# Minibinder variants against acetolactate decarboxylase

The target was acetolactate decarboxylase from Flavobacteriaceae.

Target sequence: MRILLAIIAVSSLALQSCKQETTDTVEGIKYAGALKDIMSGKLDSNIALNELKEVPNLYALGAMAGLKGEIQIFNSQPYNSRVTPEFLELDKDFDANATLLVYAQVPEWQEFSIPKAILTLKQFDDYLEYTAVQAGIDTNQPFSFMIEGYVRKIDWHIVDWDENNTNHSRESHMKSGLNGVLVEEDVEILGFYSKDHKGIYTHHDANWHMHFNAKDRNLAGHLDDLLLGEYMTLKLPKQ

Starting binder sequence: MKLKKALEELIKKGYLKVFKDKDGKPVSLIKPPSQKEAVKKFKNSEDYEKYKDVLDIFSDYFDYFEDFD

In silico complex, binder last:
């Protein structure tokens, strides 16, 4: 009698230890990890993507734990990008861990045609803030945005850090893995804007952080620079 | 000649290097310095006169590729 009860109790505990918790809603803009920690060499996981797999209308970007790839999620569809010695790879599941993740739930977007005169990231930055104000967004608070259409150019990277390299910096991280140029392709771009999150999820020289997914190629990653095409669309959250 | 088609021809002829996906499909151009030998091959080829103006169109795309200048 006593031995049988002990066996049942042990089995029940083992089954409970395998559970992973998830959430199905996100309020506002959330983040895990920080760029300043990455630059100091703290590359451990701060969130598992599986925790977010039940969130509808999820939009996210970040870096994989260990800086072993880039994370971008568009409408609850991941496009996790990694490199091997031989090729680029996209994984479209939630089976990755992030050392940095910025994410939001955006049920609905309002759309704006970007004027043809807006070509560069510098011109877009002014246009973004102006248009967000006209849309009733408080630009002193974080907000998400998207850009869609045929771009002239994206300079991009996918990080792939050597765990044995202890020389951490923005430059050394950007030089790890792959750096490339995408020319005249249909893309979706996700960004997060904040004046108050430099060194957390925006870089010191910008109020935003952007990743992309190429709609017609197996390529997604961190956006370093952009030349817009003629028929680009800005998306801002509909309140 | 449209820029994207011209780039595809240069890639096909080995004058520009690309990253490939796991299925071997081209996905993007490689940034310097890895392009140096492919561009040298292009400049010494019989195709140079046909496509040299593509590099001029590329000035904004290749401000990081000093080997073209």
């Amino acid at each position: 009698m006593r031995i049988l009860l002990a066996i049942i109790a042990v089995s029940s505990l083992a089954l409970q230890s395998c559970k992973q918790e998830t959430t199905d809603t996100v309020e506002g803009i959330k983040y895990a990890g920080a760029l300043k920690d990455i630059m100091s060499g703290k590359l451990d996981s701060n969130i598992a993507l599986n925790e977010l797999k039940e969130v509808p209308n999820l939009y996210a970007l970040g870096a994989m734990a260990g800086l072993k790839g880039e994370i971008q999620i568009f409408n609850s569809q991941p496009y996790n990008s990694r490199v091997t010695p031989e090729f680029l790879e996209l994984d479209k599941d939630f089976d990755a861990n992030a050392t940095l993740l910025v994410y939001a739930q955006v049920p609905e977007w309002q759309e704006f045609s970007i004027p043809k005169a807006i070509l560069t990231l510098k011109q877009f930055d002014d246009y973004l803030e102006y248009t967000a104000v006209q849309a009733g967004i408080d630009t002193n608070q974080p907000f998400s945005f998207m850009i869609e259409g045929y771009v002239r150019k994206i300079d991009w990277h996918i990080v792939d850090w050597d765990e044995n390299n202890t020389n951490h910096s923005r430059e050394s991280h950007m030089k790890s893995g792959l750096n490339g140029v995408l020319v005249e392709e249909d893309v979706e771009i996700l960004g997060f804007y904040s004046k108050d999150h430099k060194g957390i999820y925006t870089h010191h020289d910008a109020n935003w952080h952007m990743h992309f997914n190429a709609k017609d190629r197996n390529l997604a990653g961190h956006l370093d620079d952009l030349l817009l095409g003629e028929y680009m669309t800005l998306k801002l959250p509909k309140q | 000649m449209k820029l994207k088609k011209a780039l595809e021809e240069l890639i096909k002829k080995g004058y520009l290097k690309v990253f490939k996906d796991k299925d071997g499909k081209p996905v993007s151009l490689i940034k310097p310095p890895s392009q140096k030998e492919a561009v040298k091959k292009f400049k010494n080829s019989e195709d140079y006169e046909k496509y040299k103006d593509v590099l001029d169109i590329f000035s904004d795309y290749f401000d990081y590729f000093e080997d073209f200048d």

None of these binders was made or assayed, and all structures and binding effects are computed predictions.

## Variant 1

The binder was mutated K to F at position 20 and K to V at position 22. Both lysines had backbone hydrogen bonds with target L88, and K22 also lay against target F87.

This variant was predicted to bind worse than the starting design, which remained the reference. It had no reliable pose, so contacts could not explain the loss.

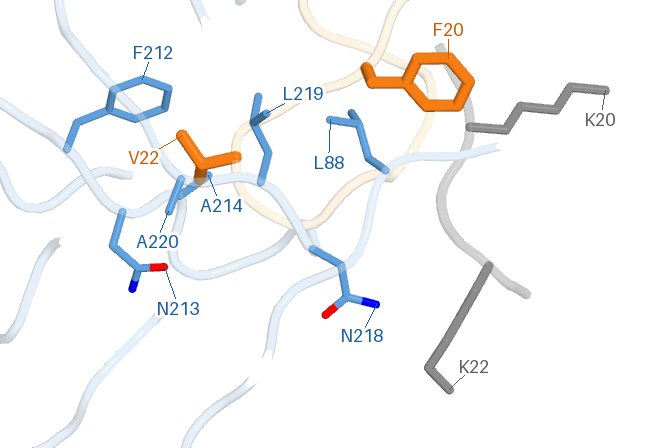
K to F at position 20 and K to V at position 22, overlaid on the earlier pose near target L88 and N218, with old side chains gray, new ones orange and target residues blue. Only one of the repeated predictions is pictured each time, with dashes for its possible hydrogen bonds; the description keeps to bonds found in a majority of the models.

## Variant 2

The mutations were L to A at position 3 and K to M at position 4, in the binder's first helix. L3 rested on target V183 and E184. K4 hydrogen-bonded to the backbone of E184 and formed a salt bridge with target E185.

With these installed, the binder was predicted to be inferior, and the reference stood. No dependable pose emerged. Alanine offers less packing surface and methionine cannot form a salt bridge, so either could have contributed.

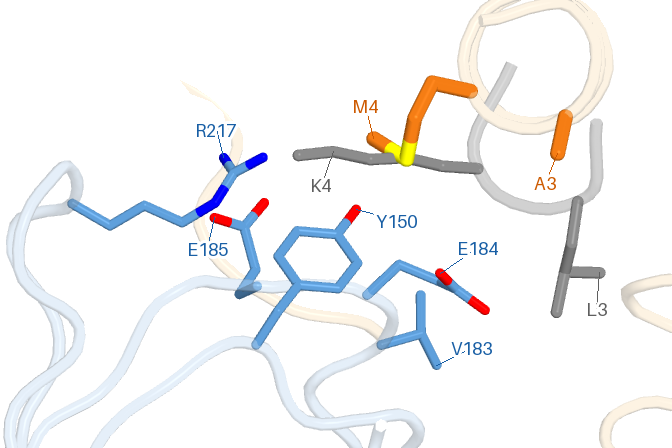
L to A at position 3 and K to M at position 4, with target V183, E184 and E185.

## Variant 3

The binder took V to W at position 27 and Y to W at position 61. V27, in the second strand, touched target L88; Y61, in the fourth helix, lay against target R152 and L227.

The pair made predicted binding worse and was dropped. The binder's placement was uncertain, leaving crowding by either tryptophan as only a guess.

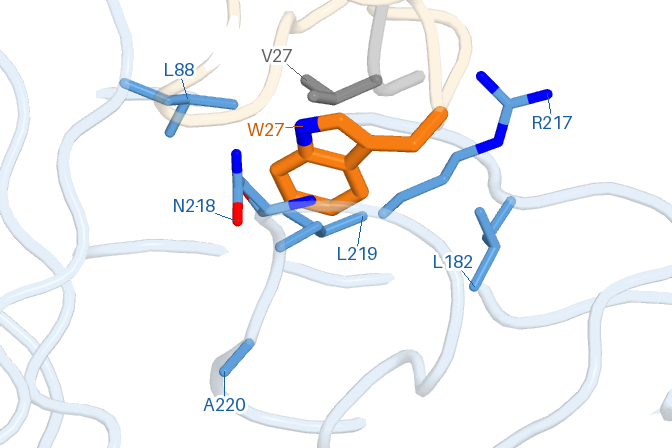
V to W at position 27, overlaid on the earlier pose near target L88, R217 and L219.

## Variant 4

The mutations were L to I at position 3 and F to H at position 19. L3 contacted target V183 and E184, while F19, in the first strand, sat against target L88, W156, L178 and N179.

The binder's predicted hold became tighter, and this variant became the reference. H19 stayed against W156 and L178 and added a hydrogen bond to the backbone of N179, whereas I3 had no persistent contact. Elsewhere, binder K22 reached target E89 and binder V27 reached target N218, though binder K31 lost its backbone bond to N179. A flat ring that can also hydrogen-bond may have suited this partly polar patch, but histidine's effect was not isolated.

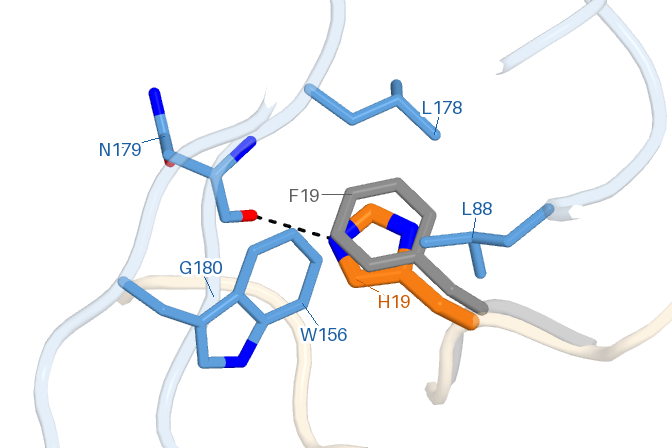
F to H at position 19, with target W156, L178 and N179.

## Variant 5

The binder was mutated D to L at position 21 and Y to F at position 61. D21, in a loop, hydrogen-bonded to target N218, and Y61 touched target R152 and L227.

For this variant, the modelled interface bound far worse, so variant 4 remained the reference. L21 lay against target F87 and F61 against target V181. The bond to N218 was gone, as was the backbone bond between binder K20 and target L88. Removing a polar anchor may have unsettled the loop.

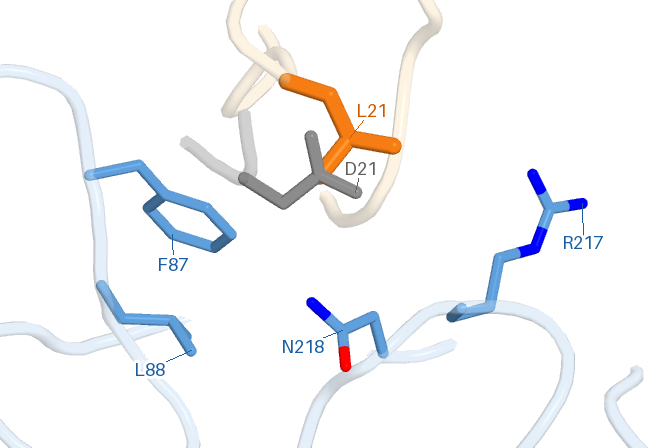
D to L at position 21, with target F87 and N218.

## Variant 6

The mutations were K to L at position 4 and K to R at position 31. K4 paired with target E185 near the like-charged R217. K31, just past the second strand, lay along target D155, N179, G180 and V181.

With both installed, the binder was expected to be far inferior, and neither was kept. L4 touched target E184 but could not pair with E185. R31 formed a salt bridge with target D224 and a hydrogen bond to the backbone of target W156. The pose shifted, taking binder Y61 off target R152 and L227. Arginine's new bonds apparently did not compensate for the lost salt bridge or the displacement.

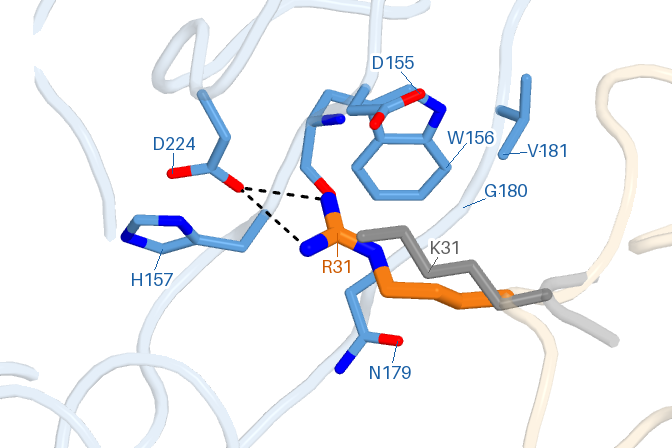
K to R at position 31, with target W156, N179 and D224.

## Variant 7

The binder took P to Y at position 26 and K to N at position 31. The backbone of P26 hydrogen-bonded to target R217, and K31 ran beside target D155 and N179 to V181.

These mutations made computed binding far worse and were discarded. No trustworthy pose was found. Losing proline's rigidity or lysine's reach could have been responsible.

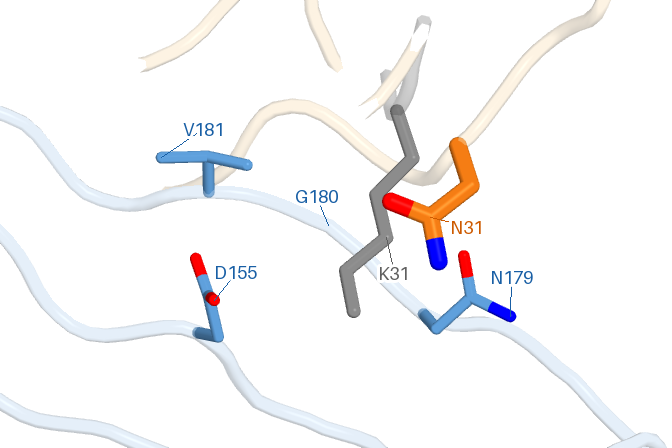
K to N at position 31, overlaid on the earlier pose near target D155, N179 and V181.

## Variant 8

The mutations were V to K at position 27 and Y to F at position 61. V27 touched target L88 and N218, and Y61 touched target R152 and L227.

They left the predicted hold far looser, and the reference was unchanged. The pose was unresolved. Lysine may have fitted poorly between nonpolar L88 and positive R217 on the target, although the mutation at position 61 could also have been the cause.

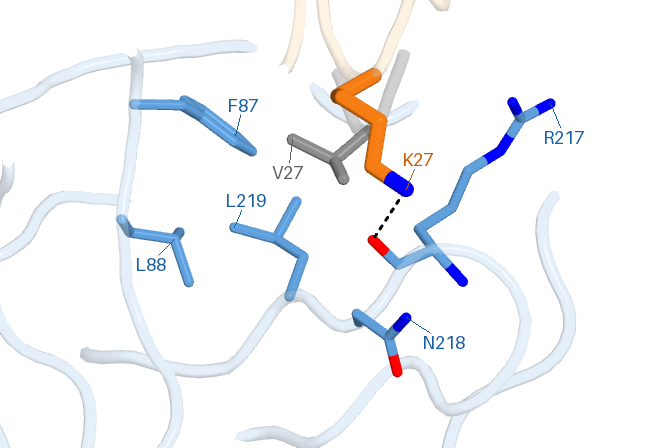
V to K at position 27, with target L88, R217 and N218.

## Variant 9

The binder was mutated D to W at position 21 and Y to I at position 61. D21 supplied a hydrogen bond to target N218, while Y61 leaned on target R152 and L227.

This variant was predicted to bind far worse and was set aside. It had no credible pose to inspect. As in variant 5, a larger hydrophobic residue replaced the aspartate while Y61 also changed, so the two effects could not be separated.

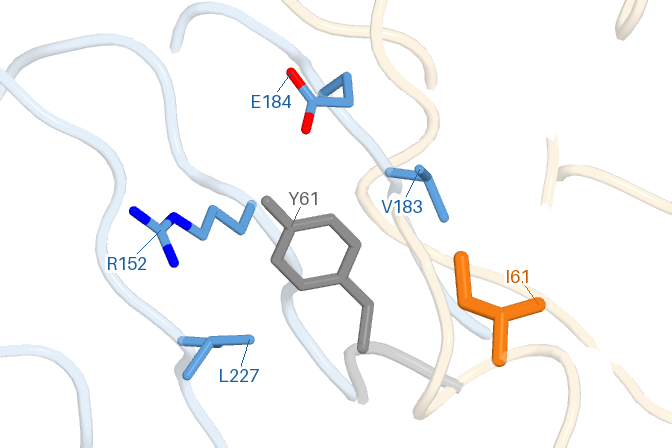
Y to I at position 61, overlaid on the earlier pose near target R152 and L227.

## Variant 10

The mutations were L to M at position 29 and Y to F at position 61. L29, in the second strand, shared a backbone hydrogen bond with target V181; Y61 contacted target R152 and L227.

With these in place, the binder was modelled as far inferior, and variant 4 stayed the reference. M29 kept the backbone bond, but the pose shifted. F61 settled on V181, while binder F62 left target V181 and V183. Even these conservative substitutions seemed to disturb packing over the two valines.

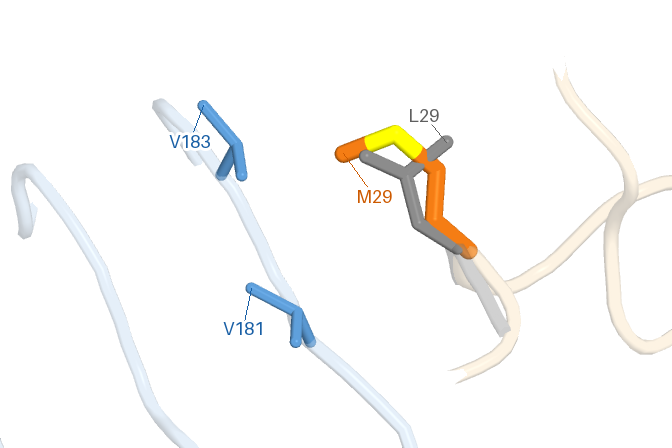
L to M at position 29, with target V181 and V183.

## Variant 11

The binder took H to V at position 19 and S to W at position 28. H19 lay against target W156 and L178 and bonded to the backbone of N179. S28 hydrogen-bonded to target W156 and the backbone of V181.

The pair made predicted binding far worse and was not retained. The binder adopted a different pose, with V19 making no lasting contact. W28 touched target V183 and had a backbone bond with V181, but no bond to W156. Tryptophan was probably too large for the serine's niche.

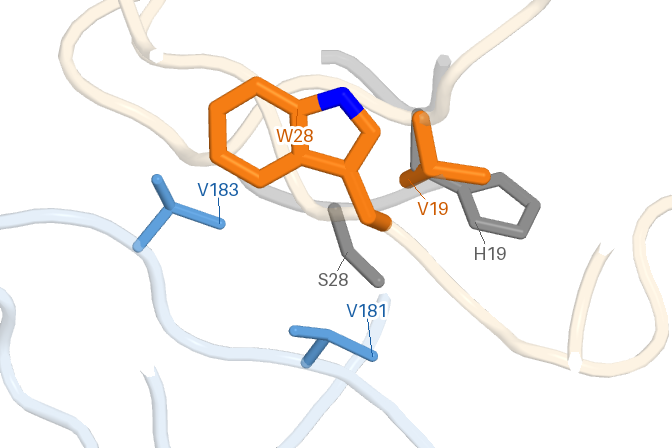
S to W at position 28 and H to V at position 19, with the old binder overlaid on the new pose near target V181 and V183.

## Variant 12

The mutations were K to R at position 4 and F to I at position 58. K4 formed a salt bridge with target E185 close to R217, and F58, in a loop, had no consistent target contact.

They left the computed hold tighter, making this the new reference. R4 kept the E185 salt bridge, added one with target D216 and hydrogen-bonded to target Y150. I58 only grazed target V183. Binder E8 also paired with target R217, and binder I3 and L29 touched target E184 and V183, respectively. Arginine's broad charged group plausibly helped by spanning several partners, though I58 may have contributed.

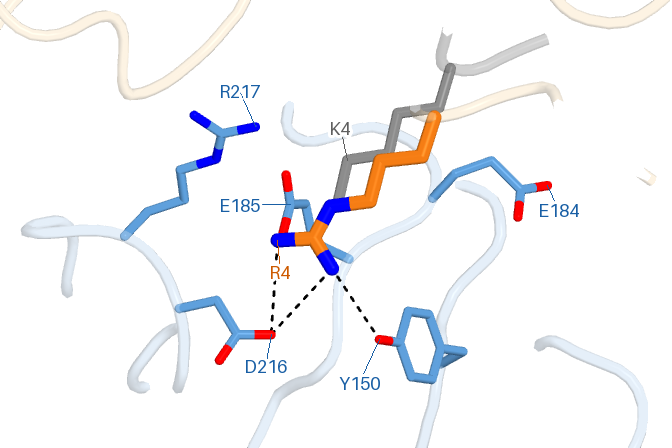
K to R at position 4, with target Y150, E185 and D216.

## Variant 13

The binder was mutated P to L at position 32 and I to L at position 57. Neither loop residue had been in stable contact with the target.

For this variant, the interface was predicted to bind better, and it became the reference. L32 rested on target F87, while L57 brushed target R152, K153, V183 and L227. The pose shifted: binder I3 gained target V183, and binder H19 gained target L88 and a hydrogen bond to the backbone of N218. Binder R4 lost target Y150 and D216, and binder E8 lost target R217. Added nonpolar packing may have outweighed those polar losses.

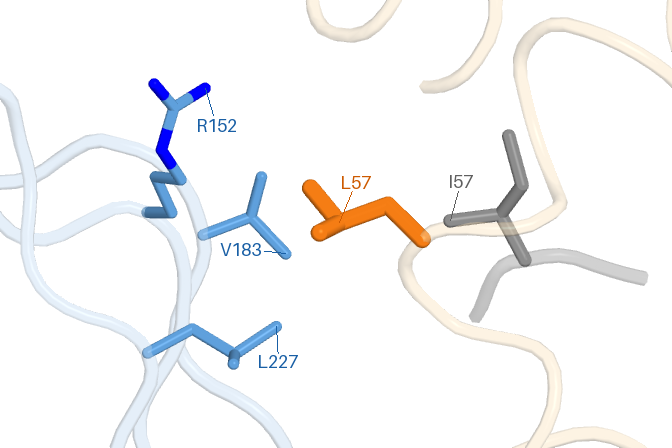
I to L at position 57, with the old binder overlaid on the new pose near target R152, V183 and L227.

## Variant 14

The mutations were L to E at position 29 and L to D at position 57. L29 was backbone-bonded to target V181, and L57 lightly touched target R152, K153, V183 and L227.

With these installed, the binder was expected to be far inferior, so variant 13 remained the reference. No pose could be assigned with confidence. Carboxylates beside the target's valines may have been costly to shield from water, despite the basic residues near position 57.

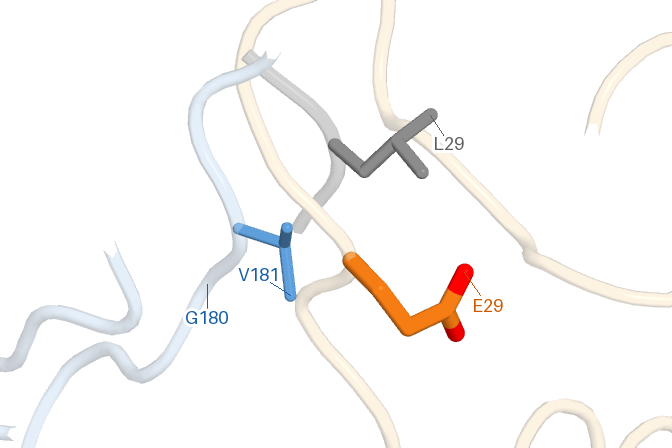
L to E at position 29, with target G180 and V181.

## Variant 15

The binder took I to K at position 3 and S to W at position 28. I3 lay on target V183 and E184. S28 nestled against target W156 and L182, hydrogen-bonding to W156 and the backbone of V181.

These mutations made modelled binding far worse and were dropped. K3 had no regular contact. W28 touched target F87, W156, R217 and L219 but lacked the serine's hydrogen bonds, and binder H19 lost target L88 and N218. As in variant 11, bulk seemed a poor substitute for a small polar side chain, though it was never tested alone.

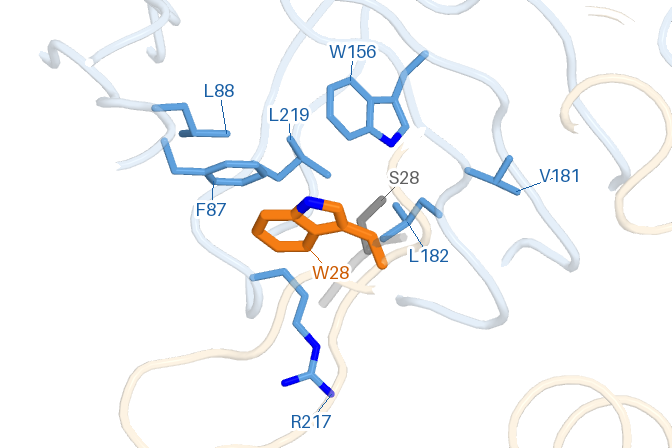
S to W at position 28, with target F87, W156, R217 and L219.

## Variant 16

The mutations were V to K at position 18 and K to R at position 31. V18 just reached target F87, while K31 lay against target N179 and shared a backbone hydrogen bond with it.

They left the predicted hold looser, and the reference stood. K18 made no sustained contact, while R31 kept the backbone bond and added a hydrogen bond to N179. Binder L57 and I58 gained packing on target L227 and K153, respectively, and binder K22 left target N218. These contacts did not clearly explain the loss.

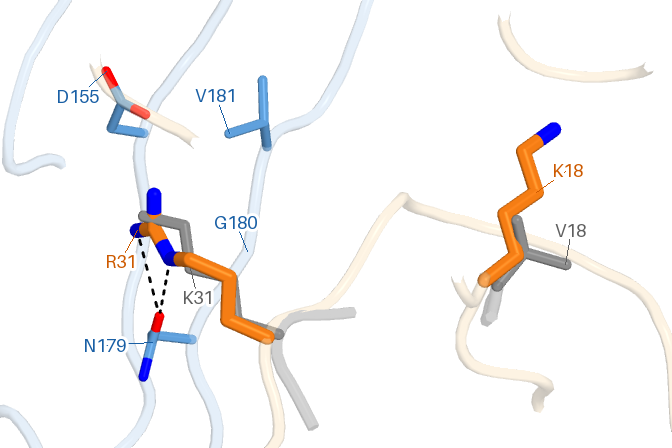
V to K at position 18 and K to R at position 31, with target D155, N179 and V181.

## Final design

Variant 13 was the best design, with a confidently modelled interface and far better predicted binding than the start. It carried L to I at position 3, K to R at position 4, F to H at position 19, P to L at position 32, I to L at position 57 and F to I at position 58.

Final binder sequence: MKIRKALEELIKKGYLKVHKDKDGKPVSLIKLPSQKEAVKKFKNSEDYEKYKDVLDLISDYFDYFEDFD

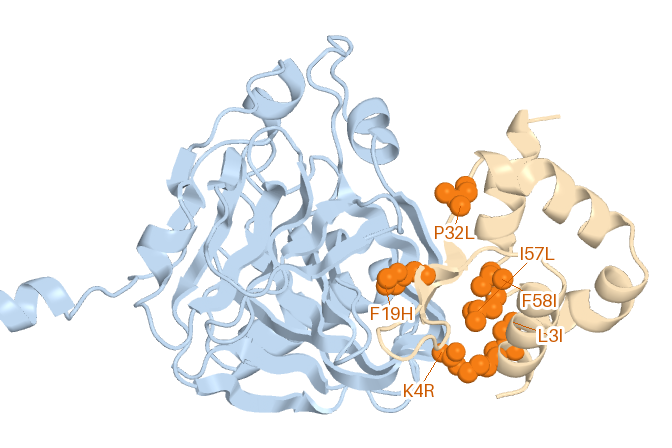
The final complex, with the target pale blue, the binder pale orange and side chains that differ from the start as orange spheres.

## What the target wants

The predictions favored a binder strand paired with the target's strand, through backbone bonds from L29 to target V181 and from K31 to target N179. Small, polar S28 bonded to target W156 and V181, and binder I30 covered target W156 and L178.

Around this core, they favored nonpolar side chains: binder I3 and L7 on target V183, V27 against target R217 and L219, L32 on target F87, and Y61 on target V181. The preferred polar partners were arginine at position 4 for target E185, histidine at 19 for the backbone of target N218, aspartate at 21 for target R217, and aspartate at 60 for target K153.

The predictions disfavored tryptophan at binder position 28, uncharged residues at 4, hydrophobic residues at 21, lysine at 3 or 27, acids at 29 and 57, and every replacement tried for K31 or Y61. Because all mutations came in pairs, these preferences at single positions remained inferences.